Student: Which surface of the target, isopentenyl-diphosphate delta-isomerase from Bacteroidota, does this minibinder cover?

The target sequence is MMDSVILVDENDNAIGIMEKMEAHEKGQLHRAFSVIVFNSQGEMLIQKRAATKYHSGGLWTNACCSHPTPKEEIELTVRKRLRYEMGIELSPQFVYKFVYQTNLDQNLIEHEVDYVFRGIYDGEPVVNVEEVEAWKFISMADLANEMAANPDQYTYWFKLMVNHPEFQYLVCNQ

The starting binder is DFIFIAFINKGKLQVFLFADDDDDDDKKLKIKMTADVSDVDDVDETLEEVEKKISGLSEEQQENIRLSFKLIKERLKENQ

Co-folded model of the target and the binder:
């Protein structure tokens, strides 16, 4: 079965489905999700995407990202994807969404309503090496410094996510 | 690139702002600030210092920074 994404209008109303690569080739607005995971010490779990990923391979990003499927509640897809990529069993909670558009490489455009989910996990992930090259927990201060020093080593959406005012609200709980 | 992260951790407000846009080295801005905070007045003092340094950013970027500080104050109030 071809991977499909949920197309939406400007108000995030579902208006159809499209094969994933076609949506990215055409820059069609579709739903995505991102999971952020903190440990109890307030450090963020980040992953380095496997070099073989269809875009943004080798870049650091949040705990996992993917697309909701048409036949499944987004929360279930989120839980399954987090387990698949990071070996983590959680039911992360939706916290905010944002819209972005960017050119990823010569042929692909991301145009997404990105649903951000948050969870807490104090264990070590067990990563799927086909998807994830490396992982670490990083303090927010170290993340800020490393992004500033090497911004091209981080995914576009992750930089937007951490710059978002709702993210600042979320992490400002200590 | 534009990186702005601000958060309170263990009673300290940390602010990181780096702007290095469009290969124009004349517009590099680096702010790293840490302040002890116990109430919203301390957050406002930090914002006042940031305001002195960000007039060169776009209006949208400045508005996002102000909104972030507003939300940080709301979060601090919720925890008091």
């Amino acid at each position: 079965m071809m991977d499909s994404v949920i197309l939406v209008d400007e108000n995030d109303n579902a208006i159809g489905i499209m094969e994933k690569m076609e949506a990215h080739e055409k820059g069609q607005l579709h739903r995505a999700f991102s999971v952020i995971v903190f440990n109890s010490q307030g450090e963020m779990l980040i992953q380095k995407r496997a070099a073989t990923k269809y875009h943004s391979g080798g870049l650091w990003t949040n705990a996992c990202c993917s697309h909701p499927t048409p036949k499944e509640e987004i929360e279930l897809t989120v839980r399954k994807r987090l387990r698949y990529e990071m070996g983590i069993e959680l039911s992360p909670q939706f916290v905010y969404k944002f819209v972005y558009q960017t050119n990823l490489d010569q042929n692909l455009i991301e145009h997404e309503v990105d649903y951000v989910f948050r969870g807490i996990y104090d264990g070590e992930p067990v990563v799927n090496v086909e998807e994830v090259e490396a992982w670490k927990f990083i303090s927010m201060a170290d993340l800020a410094n490393e992004m500033a020093a090497n911004p091209d080593q981080y995914t576009y959406w992750f930089k937007l996510m951490v710059n978002h005012p709702e993210f600042q609200y979320l992490v400002c709980n200590q | 690139d534009f990186i702005f992260i601000a958060f309170i951790n263990k009673g300290k407000l940390q602010v990181f702002l780096f702007a290095d846009d469009d290969d124009d080295d004349d517009k590099k801005l680096k702010i790293k600030m840490t302040a002890d905070v116990s109430d919203v007045d301390d957050v406002d003092e930090t914002l006042e210092e940031v305001e002195k340094k960000i007039s060169g950013l776009s209006e949208e970027q400045q508005e996002n920074i102000r909104l972030s500080f507003k939300l940080i104050k709301e979060r601090l109030k919720e925890n008091q």

Tutor: It covers the target's C-terminal helices and tail, mainly with its first strand and second helix. The structures and outcomes here are all computed, with nothing measured. Mutated positions always belong to the binder, and the residues they touch to the target.

Student: What happens with lysine in place of Ile5, histidine in place of Lys32 and methionine in place of Arg75?

Tutor: Ile5 rests against Met140, Ala144 and Val162, Lys32 hydrogen-bonds to Asn145, and Arg75 lies along Tyr169 and Cys172. This design is much less likely to bind, by the model, and has no reliable placement. Burying lysine in a hydrophobic patch is a plausible cause, though untested alone.

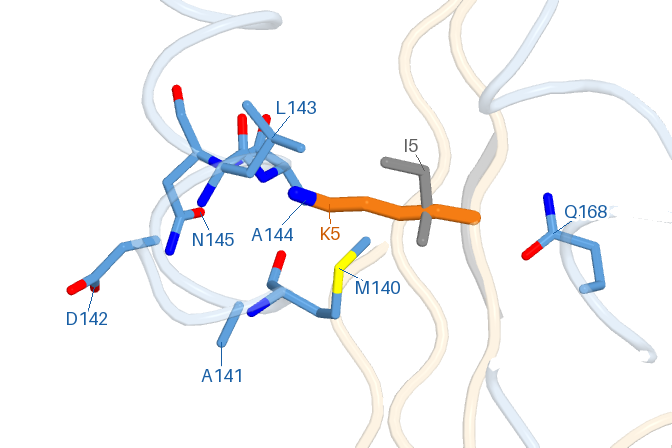
Lysine in place of Ile5, overlaid on the earlier pose near target Met140 and Ala144, with the old side chain gray, the new orange and the target blue. The close-ups each come from a single predicted structure, whose polar contacts are dashed; only those that persist from model to model count as bonds in the text.

Student: And lysine in place of Glu74?

Tutor: Glu74, on the second helix, has no stable contact. The model finds binding more likely, and this becomes the current lead. Lys74 reaches Tyr169, probably laying its long chain against the ring, and binder Ile72 now meets Gln168.

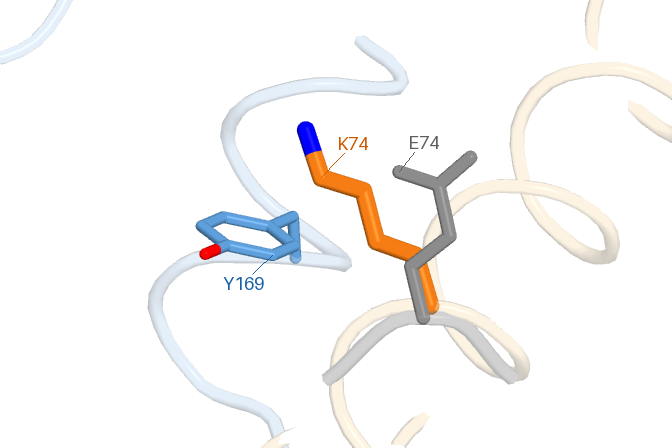
Lysine in place of Glu74, beside target Tyr169.

Student: What about methionine in place of Ile5, alanine in place of Lys32 and tryptophan in place of Leu71?

Tutor: Ile5 fills the hydrophobic patch, Lys32 bonds to Asn145, and Leu71 covers Pro165, Glu166 and Tyr169. Predicted binding is less likely than for the current lead. Met5 trades Met140 for Leu143, Trp71 keeps its partners, and Ala32 loses the hydrogen bond, which may contribute.

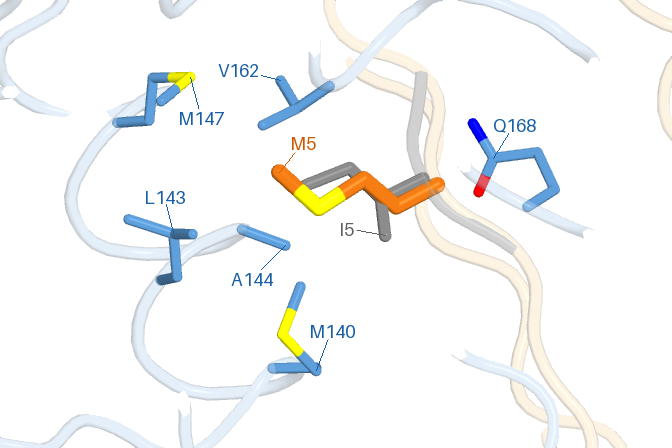
Methionine in place of Ile5, near target Met140, Leu143 and Val162.

Student: Leucine in place of Asn9?

Tutor: Asn9, on the first strand, only grazes Asn173. The model rates the design less likely to bind. Leucine grazes it too, so the contacts offer no explanation.

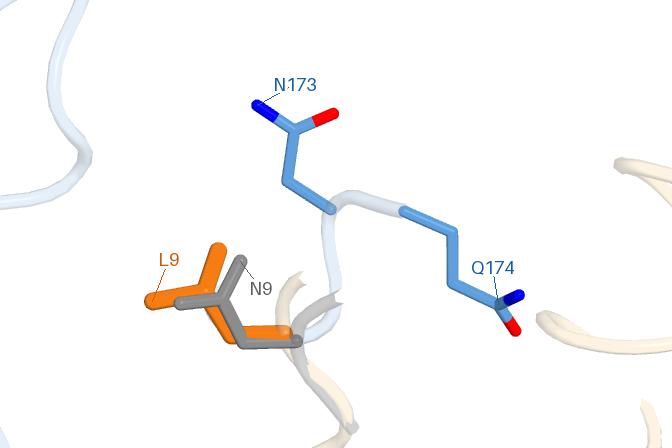
Leucine in place of Asn9, near target Asn173 and Gln174.

Student: Proline in place of Phe18?

Tutor: Phe18, on the second strand, leans on Ala148. Binding becomes much less likely in the prediction. The contact disappears, and proline, lacking a backbone NH, probably distorts the strand.

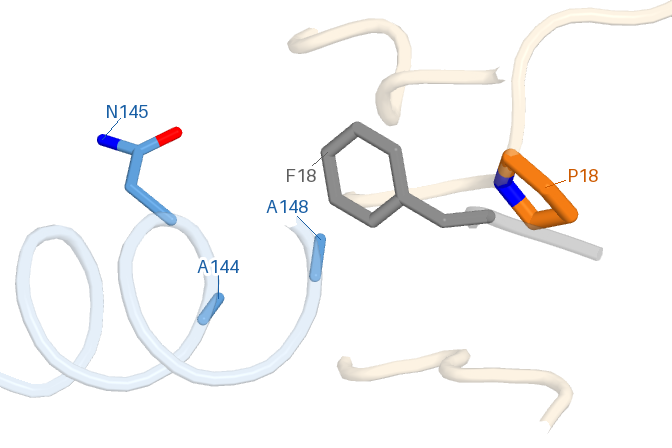
Proline in place of Phe18, near target Ala144 and Ala148.

Student: Arginine in place of Phe2?

Tutor: Phe2 lies against Asn163 and bonds to it through the backbone. By the model, this one is far less likely to bind. Arginine keeps the bond but loses the packing, and binder Asn64 loses its own bond to Asn163. The ring may steady this corner.

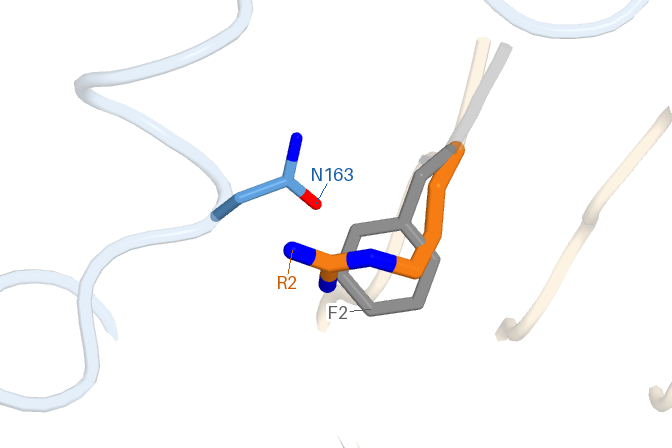
Arginine in place of Phe2, beside target Asn163.

Student: How about isoleucine in place of Phe18, tyrosine in place of Ser68 and glutamate in place of Arg75?

Tutor: Phe18 touches Ala148, Ser68 sits against Pro165 and Gln168, and Arg75 contacts Tyr169 and Cys172. The modelled chance of binding falls sharply, with no dependable pose. Tyrosine may be too bulky for serine's space, but any of the three could be responsible.

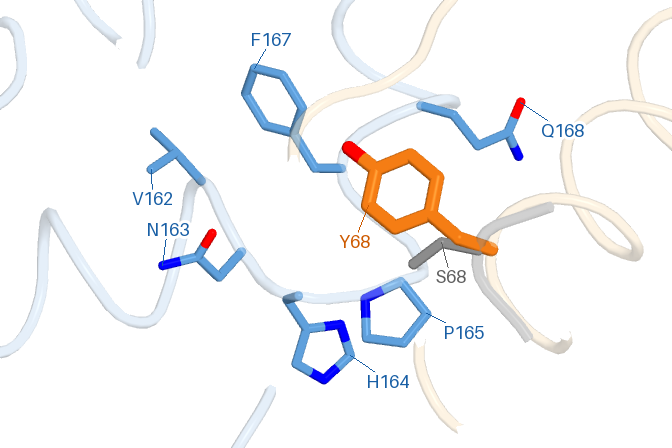
Tyrosine in place of Ser68, near target Pro165 and Gln168.

Student: Tyrosine in place of Phe2, valine in place of Gln14 and valine in place of Leu71?

Tutor: Phe2 contacts Asn163, Gln14 brushes Ala141, and Leu71 spans Pro165, Glu166 and Tyr169. The model considers binding far less likely. Tyr2 keeps its contacts, Val14 has no lasting ones, and Val71 misses Glu166. Three neighbors on the binder's helix also lose contacts, suggesting that it sits less snugly.

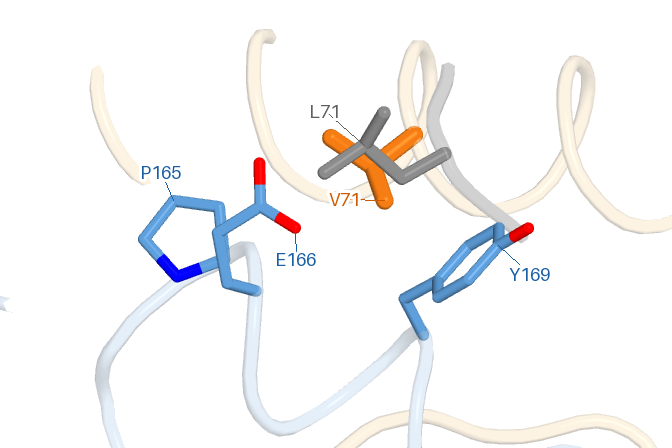
Valine in place of Leu71, near target Pro165, Glu166 and Tyr169.

Student: Leucine in place of Ile8?

Tutor: Ile8 touches Cys172 and pairs backbones with Asn173. The design comes out less likely to bind in the model. Both contacts survive, though binder Ile72 leaves Gln168. Perhaps beta-branched isoleucine suits the strand better.

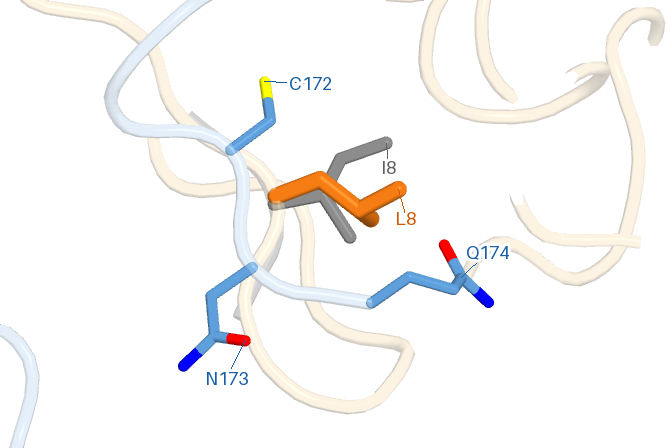
Leucine in place of Ile8, beside target Cys172 and Asn173.

Student: Arginine in place of Phe4?

Tutor: Phe4 makes backbone hydrogen bonds to Asn163 and Gln168. Binding is predicted to be much less likely. Arginine keeps these and adds contacts with Asn163, but binder Asn64 loses its bond there. The ring may help hold the binder's strand and helix together.

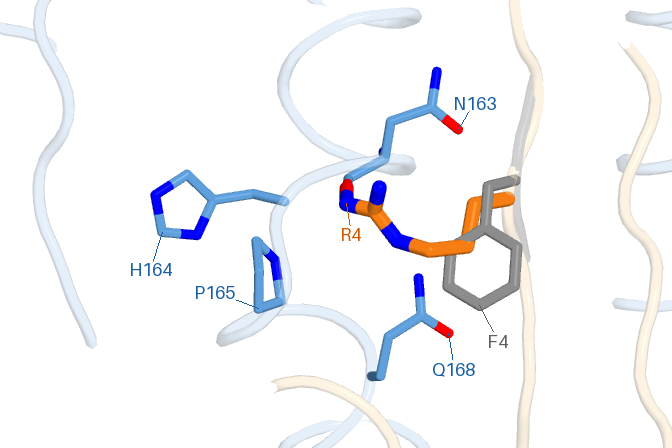
Arginine in place of Phe4, near target Asn163 and Gln168.

Student: Tyrosine in place of Asn64?

Tutor: Asn64, on the second helix, bonds to the backbone of Asn163 and touches Pro165. The model makes this far less likely to bind. Tyrosine keeps both and adds His164, so the contacts don't explain the drop.

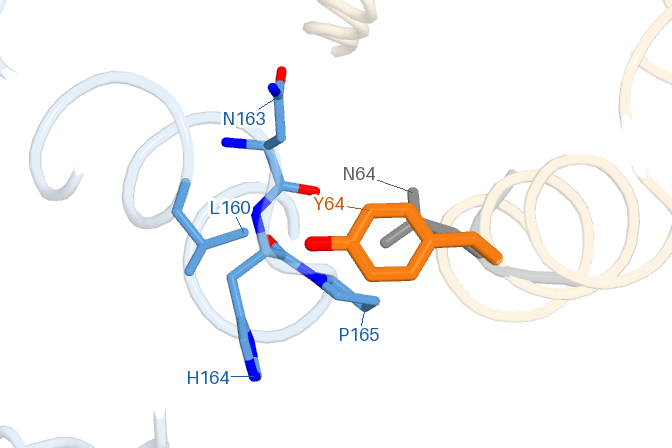
Tyrosine in place of Asn64, near target Asn163, His164 and Pro165.

Student: Tryptophan in place of Phe16, glutamate in place of Ile72 and asparagine in place of Leu76?

Tutor: Phe16 covers Ala141 and Ala144, Ile72 touches Gln168 and Cys172, and Leu76 has no regular partner. Predicted binding is much less likely, and the pose is uncertain. Swapping two hydrophobic helix residues for polar ones could loosen the fold or the interface.

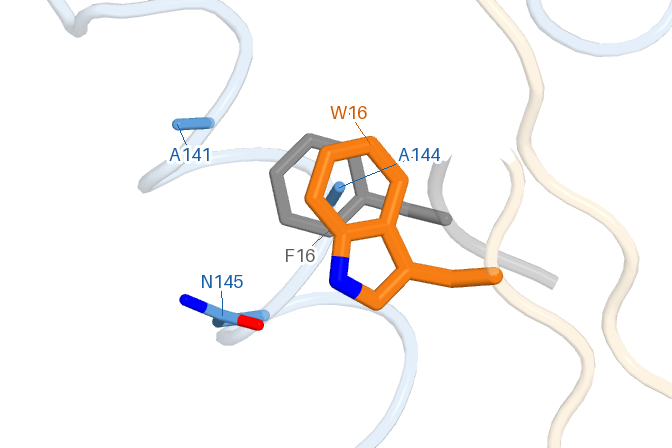
Tryptophan in place of Phe16, near target Ala141 and Ala144.

Student: And glutamate in place of Ile72 alone?

Tutor: That starts from the same contacts with Gln168 and Cys172. By itself, it leaves the design far less likely to bind in the model. Glutamate only skims Tyr169, and binder Phe2 and Phe7 lose contacts too. The position seems to need nonpolar packing.

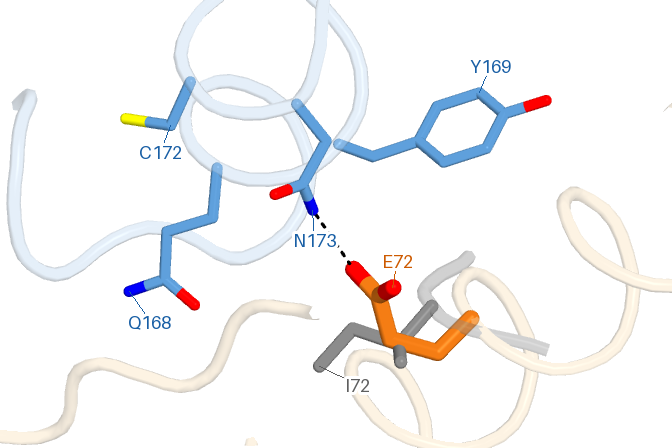
Glutamate in place of Ile72, near target Gln168, Tyr169 and Cys172.

Student: Methionine in place of Asp1, lysine in place of Asn9 and tyrosine in place of Phe16?

Tutor: Asp1 touches Pro151 near the like-charged Asp152, Asn9 grazes Asn173, and Phe16 covers Ala141 and Ala144. Together they make binding more likely, by the model, and all three join Lys74 in the current lead. Met1 removes the charge clash and adds Ala148, Lys9 bonds to the backbone of Gln41, and Tyr16 keeps both alanines. No single mutation can take the credit.

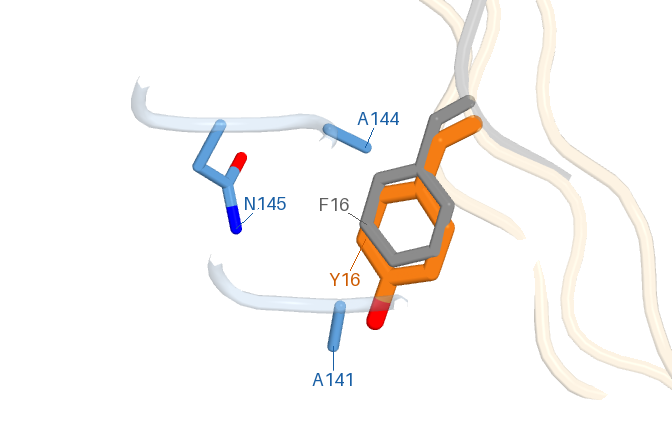
Tyrosine in place of Phe16, near target Ala141, Ala144 and Asn145.

Student: Tryptophan in place of Phe18, phenylalanine in place of Leu71 and alanine in place of Arg75?

Tutor: Phe18 now covers Ala144, Asn145 and Ala148, Leu71 spans Pro165, Glu166 and Tyr169, and Arg75 bonds to the backbone of Tyr169. The model judges this less likely to bind than the current lead. The larger rings find no new partners, and alanine loses the hydrogen bond, a possible cost.

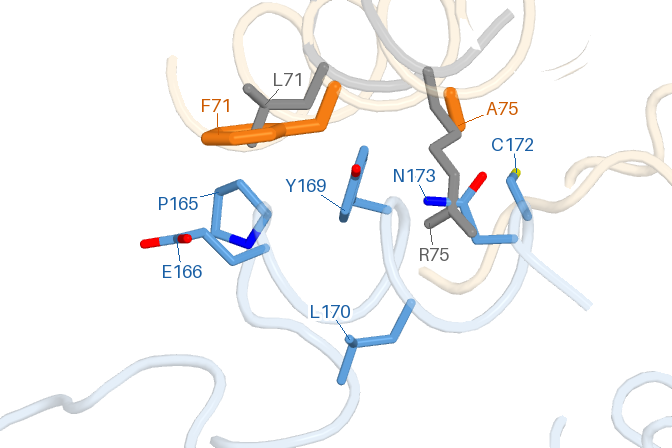
Phenylalanine in place of Leu71 and alanine in place of Arg75, near target Pro165, Tyr169 and Cys172.

Student: Tyrosine in place of Phe4, methionine in place of Leu71 and valine in place of Glu78?

Tutor: Phe4 contacts Asn163 and Gln168, Leu71 spans its three partners, and Glu78 hydrogen-bonds to Tyr169. Binding is far less likely, the model predicts. Tyr4 keeps its contacts, but Met71 misses Glu166 and Val78 hardly reaches Tyr169, which may loosen the helix's hold.

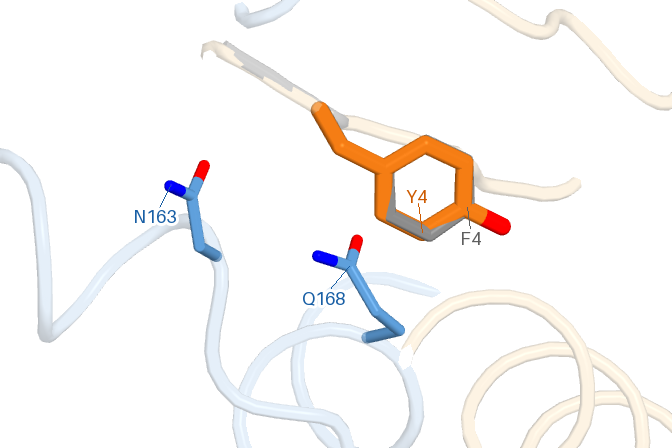
Tyrosine in place of Phe4, beside target Asn163 and Gln168.

Student: Leucine in place of Ile5, glutamate in place of Asp23 and methionine in place of Asn64?

Tutor: Ile5 now touches Leu143, Ala144 and Val162, Asp23 sits in a loop without steady contacts, and Asn64 bonds to Asn163. The design is about as likely to bind, by the model, so the current lead stays. Leu5 meets Met140, Ala144 and Phe167, apparently another acceptable hydrophobic fit. Met64 keeps only Pro165, suggesting that the hydrogen bond is dispensable here.

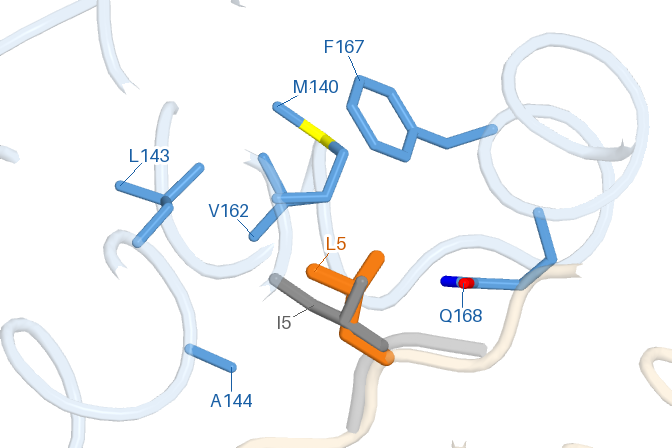
Leucine in place of Ile5, near target Met140, Ala144 and Phe167.

Student: Phenylalanine in place of Ile3, methionine in place of Asn64 and alanine in place of Arg75?

Tutor: Ile3 lies against Met147 and Lys159, while Asn64 and Arg75 bond to the target's backbone. The prediction is that binding is less likely. Phe3 trades Lys159 for Ala144, and both hydrogen bonds vanish. Since Met64 seemed tolerated before, suspicion falls on the other two mutations.

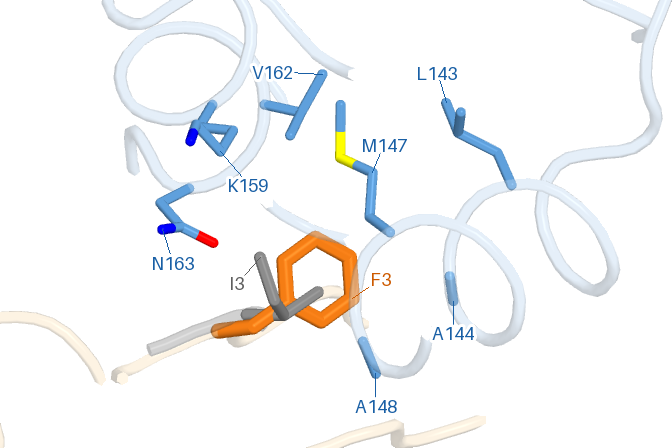
Phenylalanine in place of Ile3, near target Ala144, Met147 and Lys159.

Student: Which design is best overall?

Tutor: The one with Met1, Lys9, Tyr16 and Lys74. By the model, it is much more likely to bind than the starting design, and its interface is confidently predicted.

Its sequence is MFIFIAFIKKGKLQVYLFADDDDDDDKKLKIKMTADVSDVDDVDETLEEVEKKISGLSEEQQENIRLSFKLIKKRLKENQ

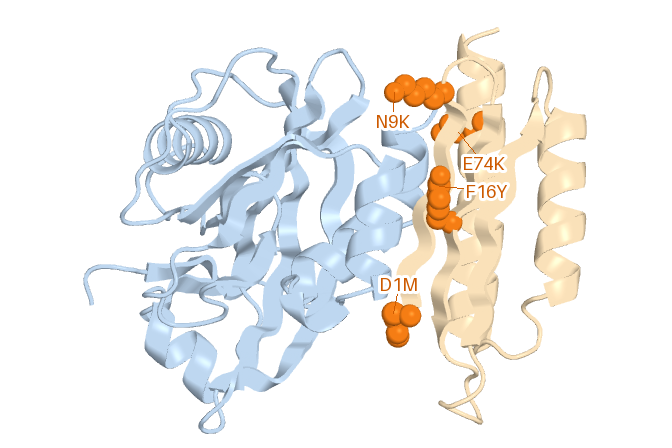
The final complex, with the target pale blue, the binder pale orange and the changed side chains as orange spheres.

Student: So what does this target want from a binder?

Tutor: The predictions favor a first strand whose backbone bonds to the target's Asn163, Gln168 and Asn173, with phenylalanine at binder positions 2 and 4 and aliphatic side chains at 3, 5 and 8. Aromatic rings at 16 and 18 cover the target's alanine-rich helix, and Met1 and Lys9 are favored in combination with Tyr16. On the binder's second helix, they favor a small residue at 68, Leu71 and Ile72 for packing, and Lys74, Arg75 and Glu78 around the target's Tyr169.

They disfavor arginine at 2 or 4, leucine at 8 or 9, proline at 18, tyrosine at 64 and glutamate at 72. Charge at 5 and shorter side chains around Tyr169 also look risky, though that evidence comes only from combined mutations.